The target is L-2-amino-thiazoline-4-carboxylic acid hydrolase from Clostridia.

Target sequence: MSKIQNKPVCREAYVEKVRGAMHHRAQWLYLLLDEAKKRGADWEEIARAATSRCGCFQGAGLYEDWTDHTSLKSFAEVFADEDFKKYFDMEIVESTESSLQIKFHHCPLVAGWQAIGCSDEEISKLCDIAMDGDRNIANSCHLDFTLGDTISNGAPCCELSFRPKE

Starting minibinder sequence: VSPAAAEAAAFLRRFKSLVQEYLRELKKNGLDDEDSEEMKKNSKRSRRFLRQQREMAQALLRRLSQ

The two are predicted to dock like this:
């Protein structure tokens, strides 16, 4: 029996449509990496490199949209906008000029992996790899990022923290 | 045709089908056109995500169809 709890709260139709795109993205990642693993490739190293590049692309876009690069309140407006709040059922725990702390109560990537029958161990590994994306979003925005507990490891939510680099 | 080659070919057919299904799902949901009413419901970050993912899927489909 899976230890992962990942039921979404927001069920608005337009939110579910975009979550579907995230499900596909997660499932493609798994299928490609599983085939690479079966063929003896350096699948984890490949996955982390690719996910990190994707994070750089996303982070560059966020940095461009971010209106005041000295304010994490301003960063929250582009990172945790109204739509991404709904996709991940985000809870803003702290939002100040120097700190953004968020809990994700749902992960559409985990949902995508659950839908194709990935094991808890596979989901835990895939989520850790996918977090290299968030690490590189932060790096591209010149922020320090800390990851706490995750849904993929059986926690009730994912804990993300952003702070200015020293 | 070796068993390994047959397994690889079967995977590529399945993966191509999944990419095609994704693109059909975007069209069905009005998410394939930046100017559609459904796309306008989405934030700037969300529209950028969807555009990048659609473009990646289209590029993959072109390569898988060669």
């Amino acid at each position: 029996m899976s230890k992962i709890q990942n039921k979404p709260v927001c069920r608005e139709a337009y939110v579910e449509k975009v979550r579907g795109a995230m499900h596909h993205r997660a499932q493609w990642l798994y299928l490609l990496l599983d085939e690479a693993k079966k063929r003896g490739a350096d699948w984890e190293e490949i996955a982390r490199a690719a996910t990190s590049r994707c994070g750089c692309f996303q982070g560059a876009g966020l940095y461009e949209d971010w209106t005041d690069h000295t304010s994490l309140k301003s960063f929250a407006e582009v990172f945790a906008d109204e739509d991404f709040k709904k996709y991940f059922d985000m809870e803003i725990v702290e939002s100040t000029e120097s700190s953004l702390q968020i809990k994700f109560h749902h992960c559409p990537l985990v949902a995508g992996w659950q839908a194709i029958g990935c094991s808890d161990e596979e989901i835990s590994k895939l989520c850790d790899i996918a977090m290299d994306g968030d690490r590189n979003i932060a790096n591209s925005c010149h922020l320090d990022f800390t990851l706490g507990d995750t849904i993929s490891n059986g926690a009730p939510c994912c804990e993300l923290s952003f702070r200015p680099k020293e | 045709v070796s068993p390994a080659a047959a397994e690889a070919a079967a995977f590529l057919r399945r993966f191509k089908s999944l990419v095609q299904e994704y693109l059909r799902e975007l069209k069905k949901n009005g998410l394939d056109d930046e100017d559609s009413e459904e796309m306008k419901k989405n934030s700037k970050r969300s529209r950028r995500f969807l555009r990048q993912q659609r473009e990646m899927a289209q590029a993959l489909l072109r390569r898988l169809s060669q």

All structures and binding changes described here come from computational prediction, and none is an experimental observation.

The first mutant combines R14->F, Y22->R and E25->Q in binder helix 1, and it ranks worse than the starting design, which remains the current lead. The new F14 reaches target L31 and E35, whereas the arginine has no lasting contact. R22 hydrogen bonds to the target A21 backbone and lies against target H24 and R25, but gives up the tyrosine's contact with target W28. Q25 loses the hydrogen bond to target H24. Losing the aromatic ring at position 22 may outweigh the gains, although the replacements are not tested separately.

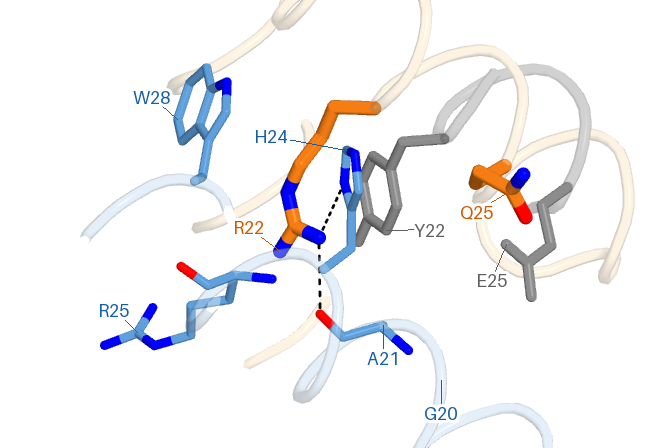
Y22->R and E25->Q near target A21, H24, R25 and W28, with old side chains in gray, new ones in orange and target residues in blue. In every panel, a dashed line is a polar contact in that particular model; a bond that most other predictions lack is treated as absent in the text.

The binder loop replacement L31->E comes out far behind in the prediction. The leucine rests against target K17, while the glutamate only grazes it. An acid beside a lysine might seem attractive, but lysine also has a long hydrocarbon stem, and the result suggests that nonpolar contact matters more here than an added opposite charge.

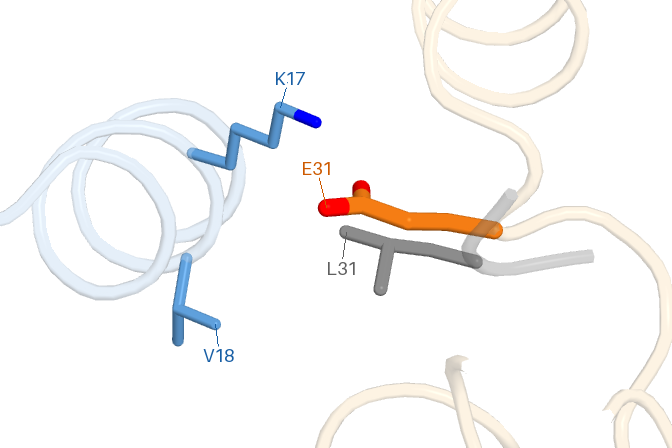
Binder L31->E beside target K17 and V18.

S43->A, in the loop before binder helix 3, is predicted to impair binding severely. The serine hydrogen bonds to target D81 and sits against target D83, with which it also forms a backbone hydrogen bond. The alanine mutant cannot be placed reliably on the target. Since only a hydroxyl is removed, that group probably helps anchor the loop on this acidic patch.

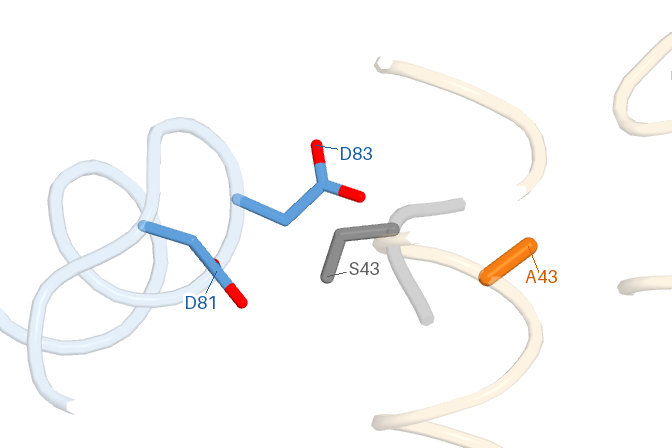
Binder S43->A with target D81 and D83.

A mutant carrying E25->Q, K41->H and L60->V, one in each helix, ranks worse than the current lead. Q25 still touches target H24 but lacks the glutamate's hydrogen bond. H41 loses the lysine's faint contact with target Y14, and V60 loses a similarly faint one with target W28. The hydrogen bond from binder N42 to target Y87 also disappears. Several small losses may be adding up.

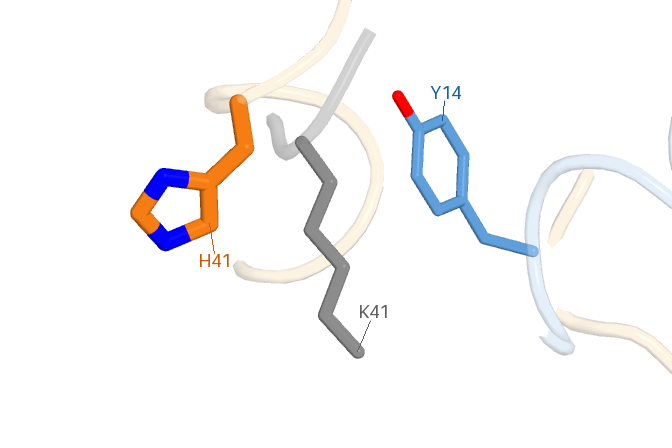
Binder K41->H next to target Y14.

With K44->R in binder helix 3, the ranking is essentially unchanged, and the replacement is not kept. The lysine forms a salt bridge with target D65, which the arginine only brushes. This bridge appears dispensable, perhaps because binder R48 also pairs with the same aspartate.

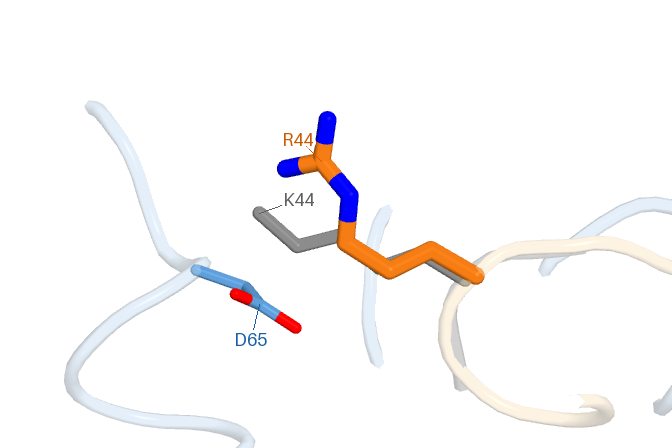
Binder K44->R and target D65.

Together, E21->Q, L31->V and E38->A rank far worse and yield no dependable model of the complex. In the current lead, binder E21 has no persistent target contact, but binder L31 and E38 both lie against target K17, and E38 adds a salt bridge from helix 2. Shortening two partners of that lysine at once is a plausible cause, though their shares cannot be separated.

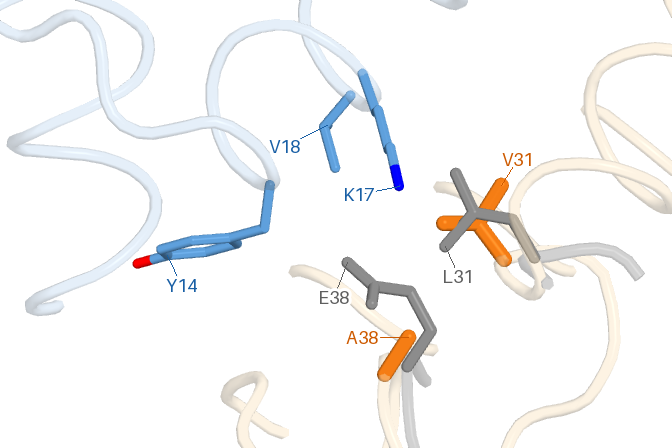
Binder E38->A and L31->V around target Y14, K17 and V18.

The combination of E25->L, R45->W and F49->Q comes out behind in the prediction. L25 touches target H24 without hydrogen bonding to it. In binder helix 3, R45 lies among target L62, F79 and F84 and hydrogen bonds to the F79 backbone; tryptophan retains L62 and F84 and adds target Q58, but loses F79. Binder F49 covers target M22 and R25, whereas Q49 makes only glancing contacts. The likely costs are the lost hydrogen bonds and the exchange of a broad nonpolar ring for a polar amide.

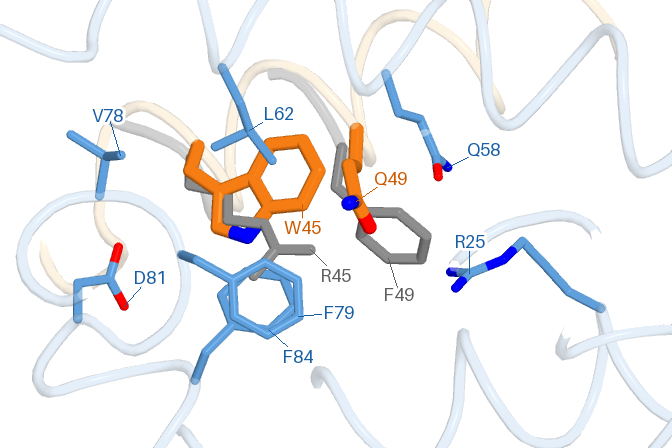
Binder R45->W and F49->Q among target R25, Q58, L62, F79 and F84.

On its own, K41->H in binder helix 2 ranks worse. Lysine lightly touches target Y14 and D83, and histidine keeps only the latter. Elsewhere, binder L31 gains target V18 while binder F11 loses target L31. These small shifts do not clearly explain the result, but it suggests that H41 contributes to the setback of the earlier triple mutant containing it.

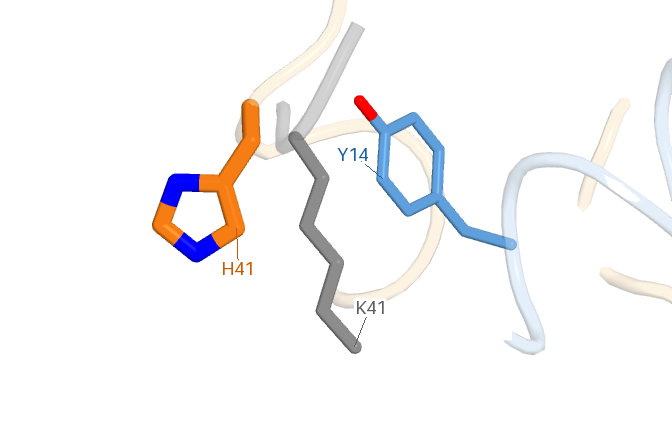
The single binder replacement K41->H beside target Y14.

Introducing E7->K, A8->P and S43->D is predicted to impair binding greatly, and the binder's position becomes uncertain. Binder E7 and A8 originally just skim target R39. A lysine could repel that arginine, a proline could distort helix 1, and an aspartate at position 43 would bring negative charge up to target D81 and D83. Any of these could contribute, and the outcome is consistent with the sensitivity already seen at binder S43.

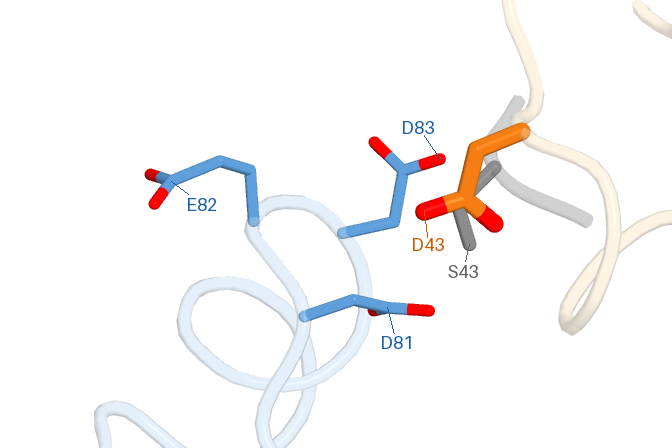
Binder S43->D with target D81, E82 and D83.

The mutant with E7->A, V19->A and S46->E falls far behind the current lead, with no reliable bound arrangement. Binder E7 is peripheral, but V19 contacts target W28, and S46 in helix 3 nestles against target Y87 and hydrogen bonds to it. Alanine would offer the tryptophan less surface, while glutamate may be too large for the serine's site and unwelcome near target D83.

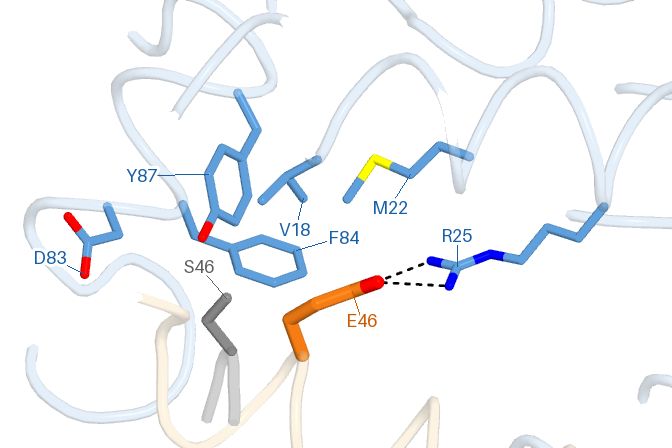
Binder S46->E amid target V18, M22, D83, F84 and Y87.

F15->P in binder helix 1 ranks worse. The phenylalanine presses against target W28 and L32, whereas proline manages only a marginal contact with target L31. Binder F11, one turn away, also loses target L31 and L32. Proline removes both a large hydrophobic ring and a backbone hydrogen bond donor, so it probably unsettles the helix as well as uncovering this nonpolar patch.

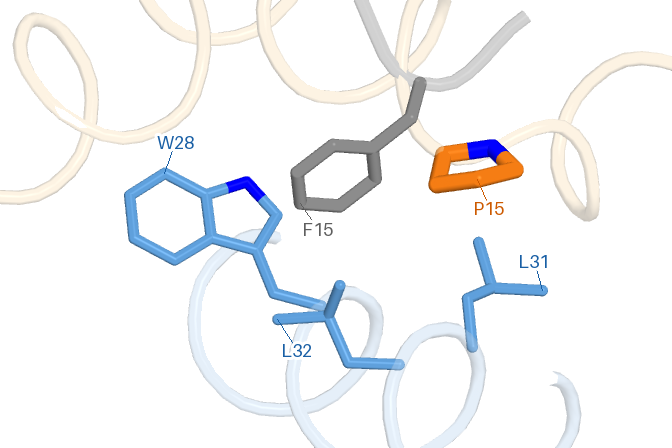
Binder F15->P opposite target W28, L31 and L32.

Exchanging isomers with L50->I in binder helix 3 is predicted to impair binding. Both side chains contact target V18, so the local contacts offer no clear explanation. Isoleucine branches closer to the backbone and may fit this helical position less well.

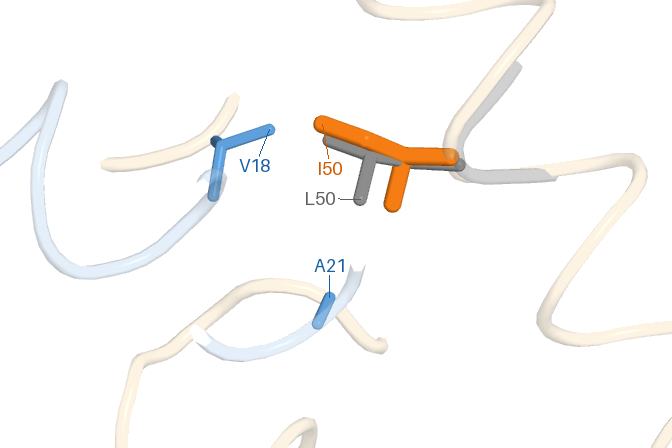
Binder L50->I near target V18 and A21.

The helix 2 replacement E38->L ranks far worse than the current lead. Glutamate lies along target K17 and forms a salt bridge with it, while leucine meets target Y14 instead. Neither this nor a new contact between binder L18 and target W28 compensates. Taken with L31->E, the result suggests that target K17 is best served by a nonpolar neighbor at binder position 31 and a charged partner at position 38.

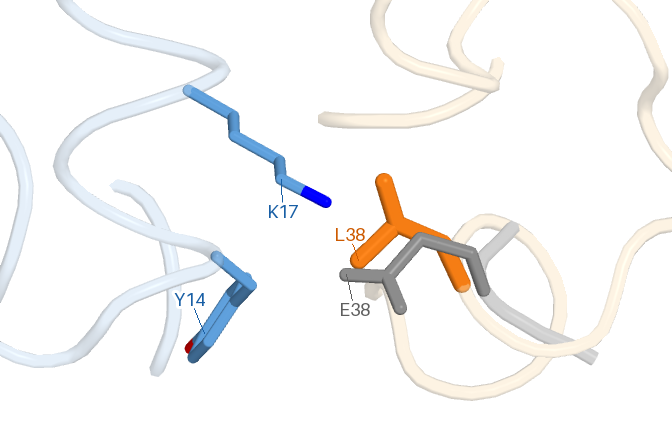
Binder E38->L with target Y14 and K17.

A mutant combining Y22->F, E25->F and Q53->S comes out ahead in the prediction and becomes the current lead. F22 keeps the tyrosine's contacts with target A21, H24 and W28, so these do not need the hydroxyl. F25 trades a hydrogen bond to target H24 for broader contact across target G20, A21 and H24. In helix 3, S53 preserves the hydrogen bond to target R25, though not the glutamine's close packing. Glycine and alanine leave a shallow surface on the target helix that a flat ring can cover, making F25 a plausible source of the gain, but this mutant does not isolate it.

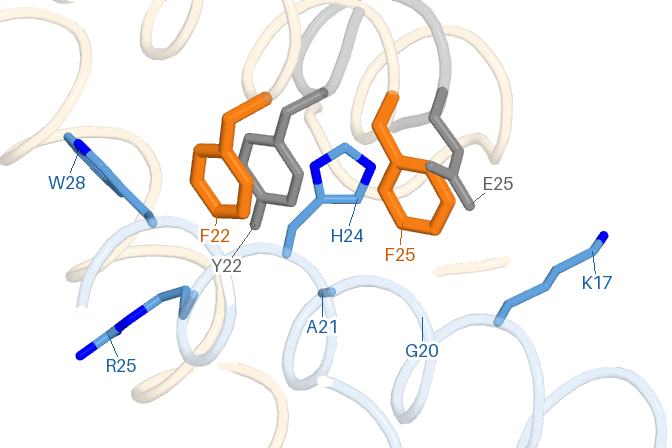
Binder Y22->F and E25->F along target G20, A21, H24 and W28.

Added to this new lead, A57->W in binder helix 3 ranks worse. The alanine now only skirts target W28, and the tryptophan finds no stable contact with the target at all. Its bulk apparently cannot be put to use here, even with an aromatic target residue nearby.

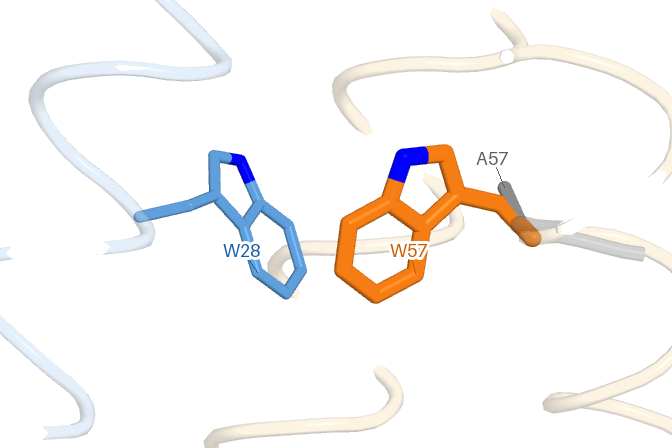
Binder A57->W and target W28.

The single replacement F25->L comes out behind the current lead. Leucine still reaches target G20 and H24 but loses target A21. Hydrophobic character alone therefore seems insufficient at binder position 25, which supports the idea that the breadth of the ring is useful.

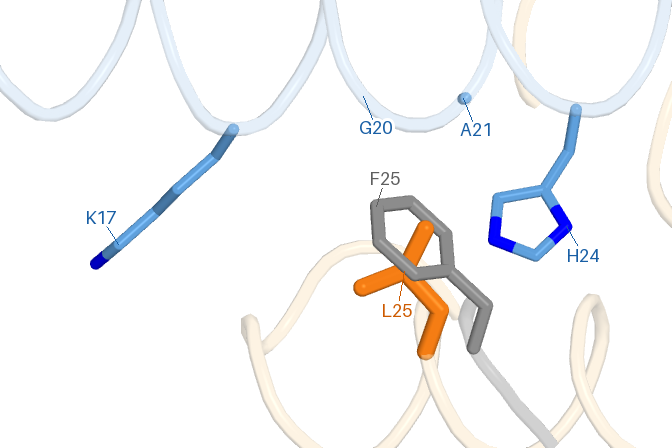
Binder F25->L beside target K17, G20, A21 and H24.

N42->L, in the loop before binder helix 3, is predicted to improve binding and is carried into the current lead. The asparagine's hydrogen bond to target Y87 gives way to leucine contact with target Y14. Binder L31 also gains target V18, and binder S46 now touches and hydrogen bonds to target D83, although binder E38 no longer lies against target K17. The gain may reflect both nonpolar contact with the tyrosine ring and a small resettling of the neighboring residues. Since leucine at position 38 also reaches target Y14 yet fares badly, the value of that contact seems to depend on what is given up for it.

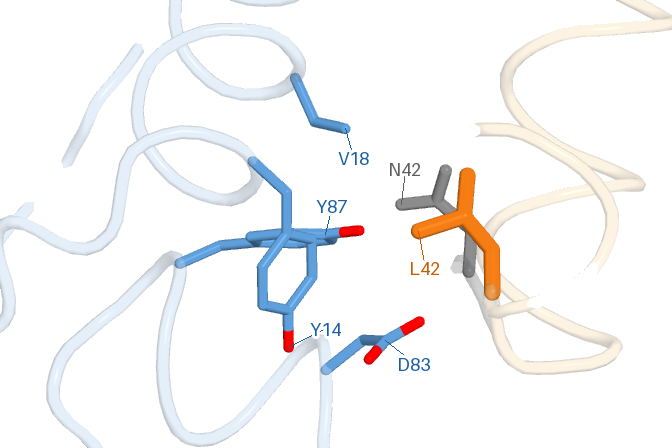
Binder N42->L among target Y14, V18, D83 and Y87.

With F22->W, S46->N and R48->M, the design ranks far worse and cannot be docked with confidence. In the current lead, binder F22 fits against target A21, H24 and W28, and binder S46 hydrogen bonds to target D83 and Y87. Binder R48 lies over target G61 and forms a salt bridge with target D65. The larger residues at 22 and 46 may crowd their sites, and methionine cannot supply the arginine's charge.

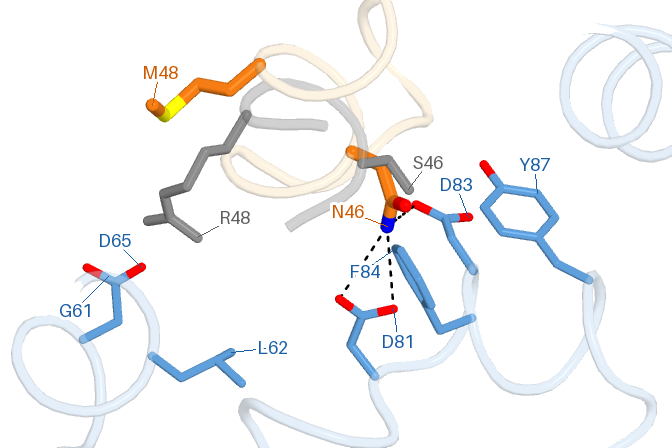
Binder S46->N and R48->M near target G61, D65, D83 and Y87.

The set L31->I, S46->Q and R48->H comes out far behind in the prediction, again without a trustworthy bound structure. Isoleucine reshapes the side chain that contacts target K17 and V18, glutamine lengthens the one between target D83 and Y87, and the shorter, mostly neutral histidine is unlikely to maintain the bridge to target D65. Every mutant that enlarges binder S46 ranks far worse, but each carries other replacements, so a size limit there remains an inference.

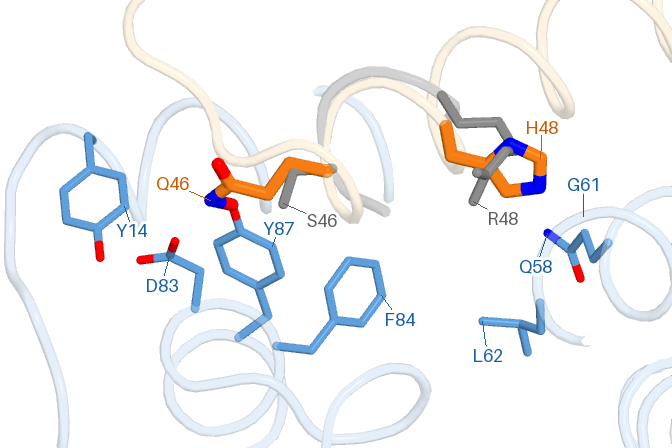
Binder S46->Q and R48->H with target G61, L62, D83, F84 and Y87.

The best design overall carries Y22->F, E25->F, N42->L and Q53->S. It ranks far better than the starting design, and its interface is predicted with confidence.

Final sequence: VSPAAAEAAAFLRRFKSLVQEFLRFLKKNGLDDEDSEEMKKLSKRSRRFLRQSREMAQALLRRLSQ

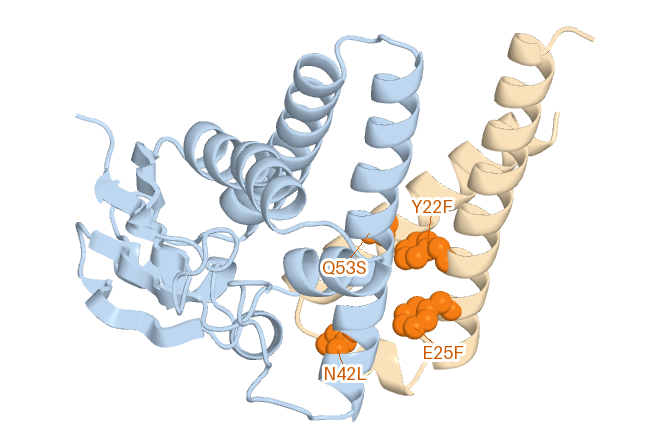
The whole final complex, with the target in pale blue, the binder in pale orange and the side chains that differ from the start as orange spheres.

Against this target, the predictions favor a binder with a hydrophobic, largely aromatic face on helix 1. Binder F11, F15 and V19 together cover target W28, L32 and E35, while F22 and F25 extend the covered surface over target G20, A21 and H24, with phenylalanine preferred to leucine at 25. Leucines suit both loops, at binder 31 against target K17 and V18 and at binder 42 against target Y14. Glutamate is favored over leucine at binder 38, although it is not among the final design's main contacts.

The polar part of the site appears to want small hydrogen bonding groups and well placed arginines. Binder S43 engages target D81 and D83, S46 engages target D83 and Y87, and S53 reaches target R25. Binder R45 lies among target L62, F79 and F84, and R48 pairs with target D65, with the neighboring F49 adding aromatic contact to target A21, M22 and R25. Of these positions, only 43 is tested by a single replacement. The predictions argue against removing its hydroxyl, putting an acid at binder 31, introducing proline into the contact face of helix 1, or adding bulk at 57, and even the modest K41->H and L50->I are disfavored. More tentatively, they favor keeping position 46 small and position 48 positively charged.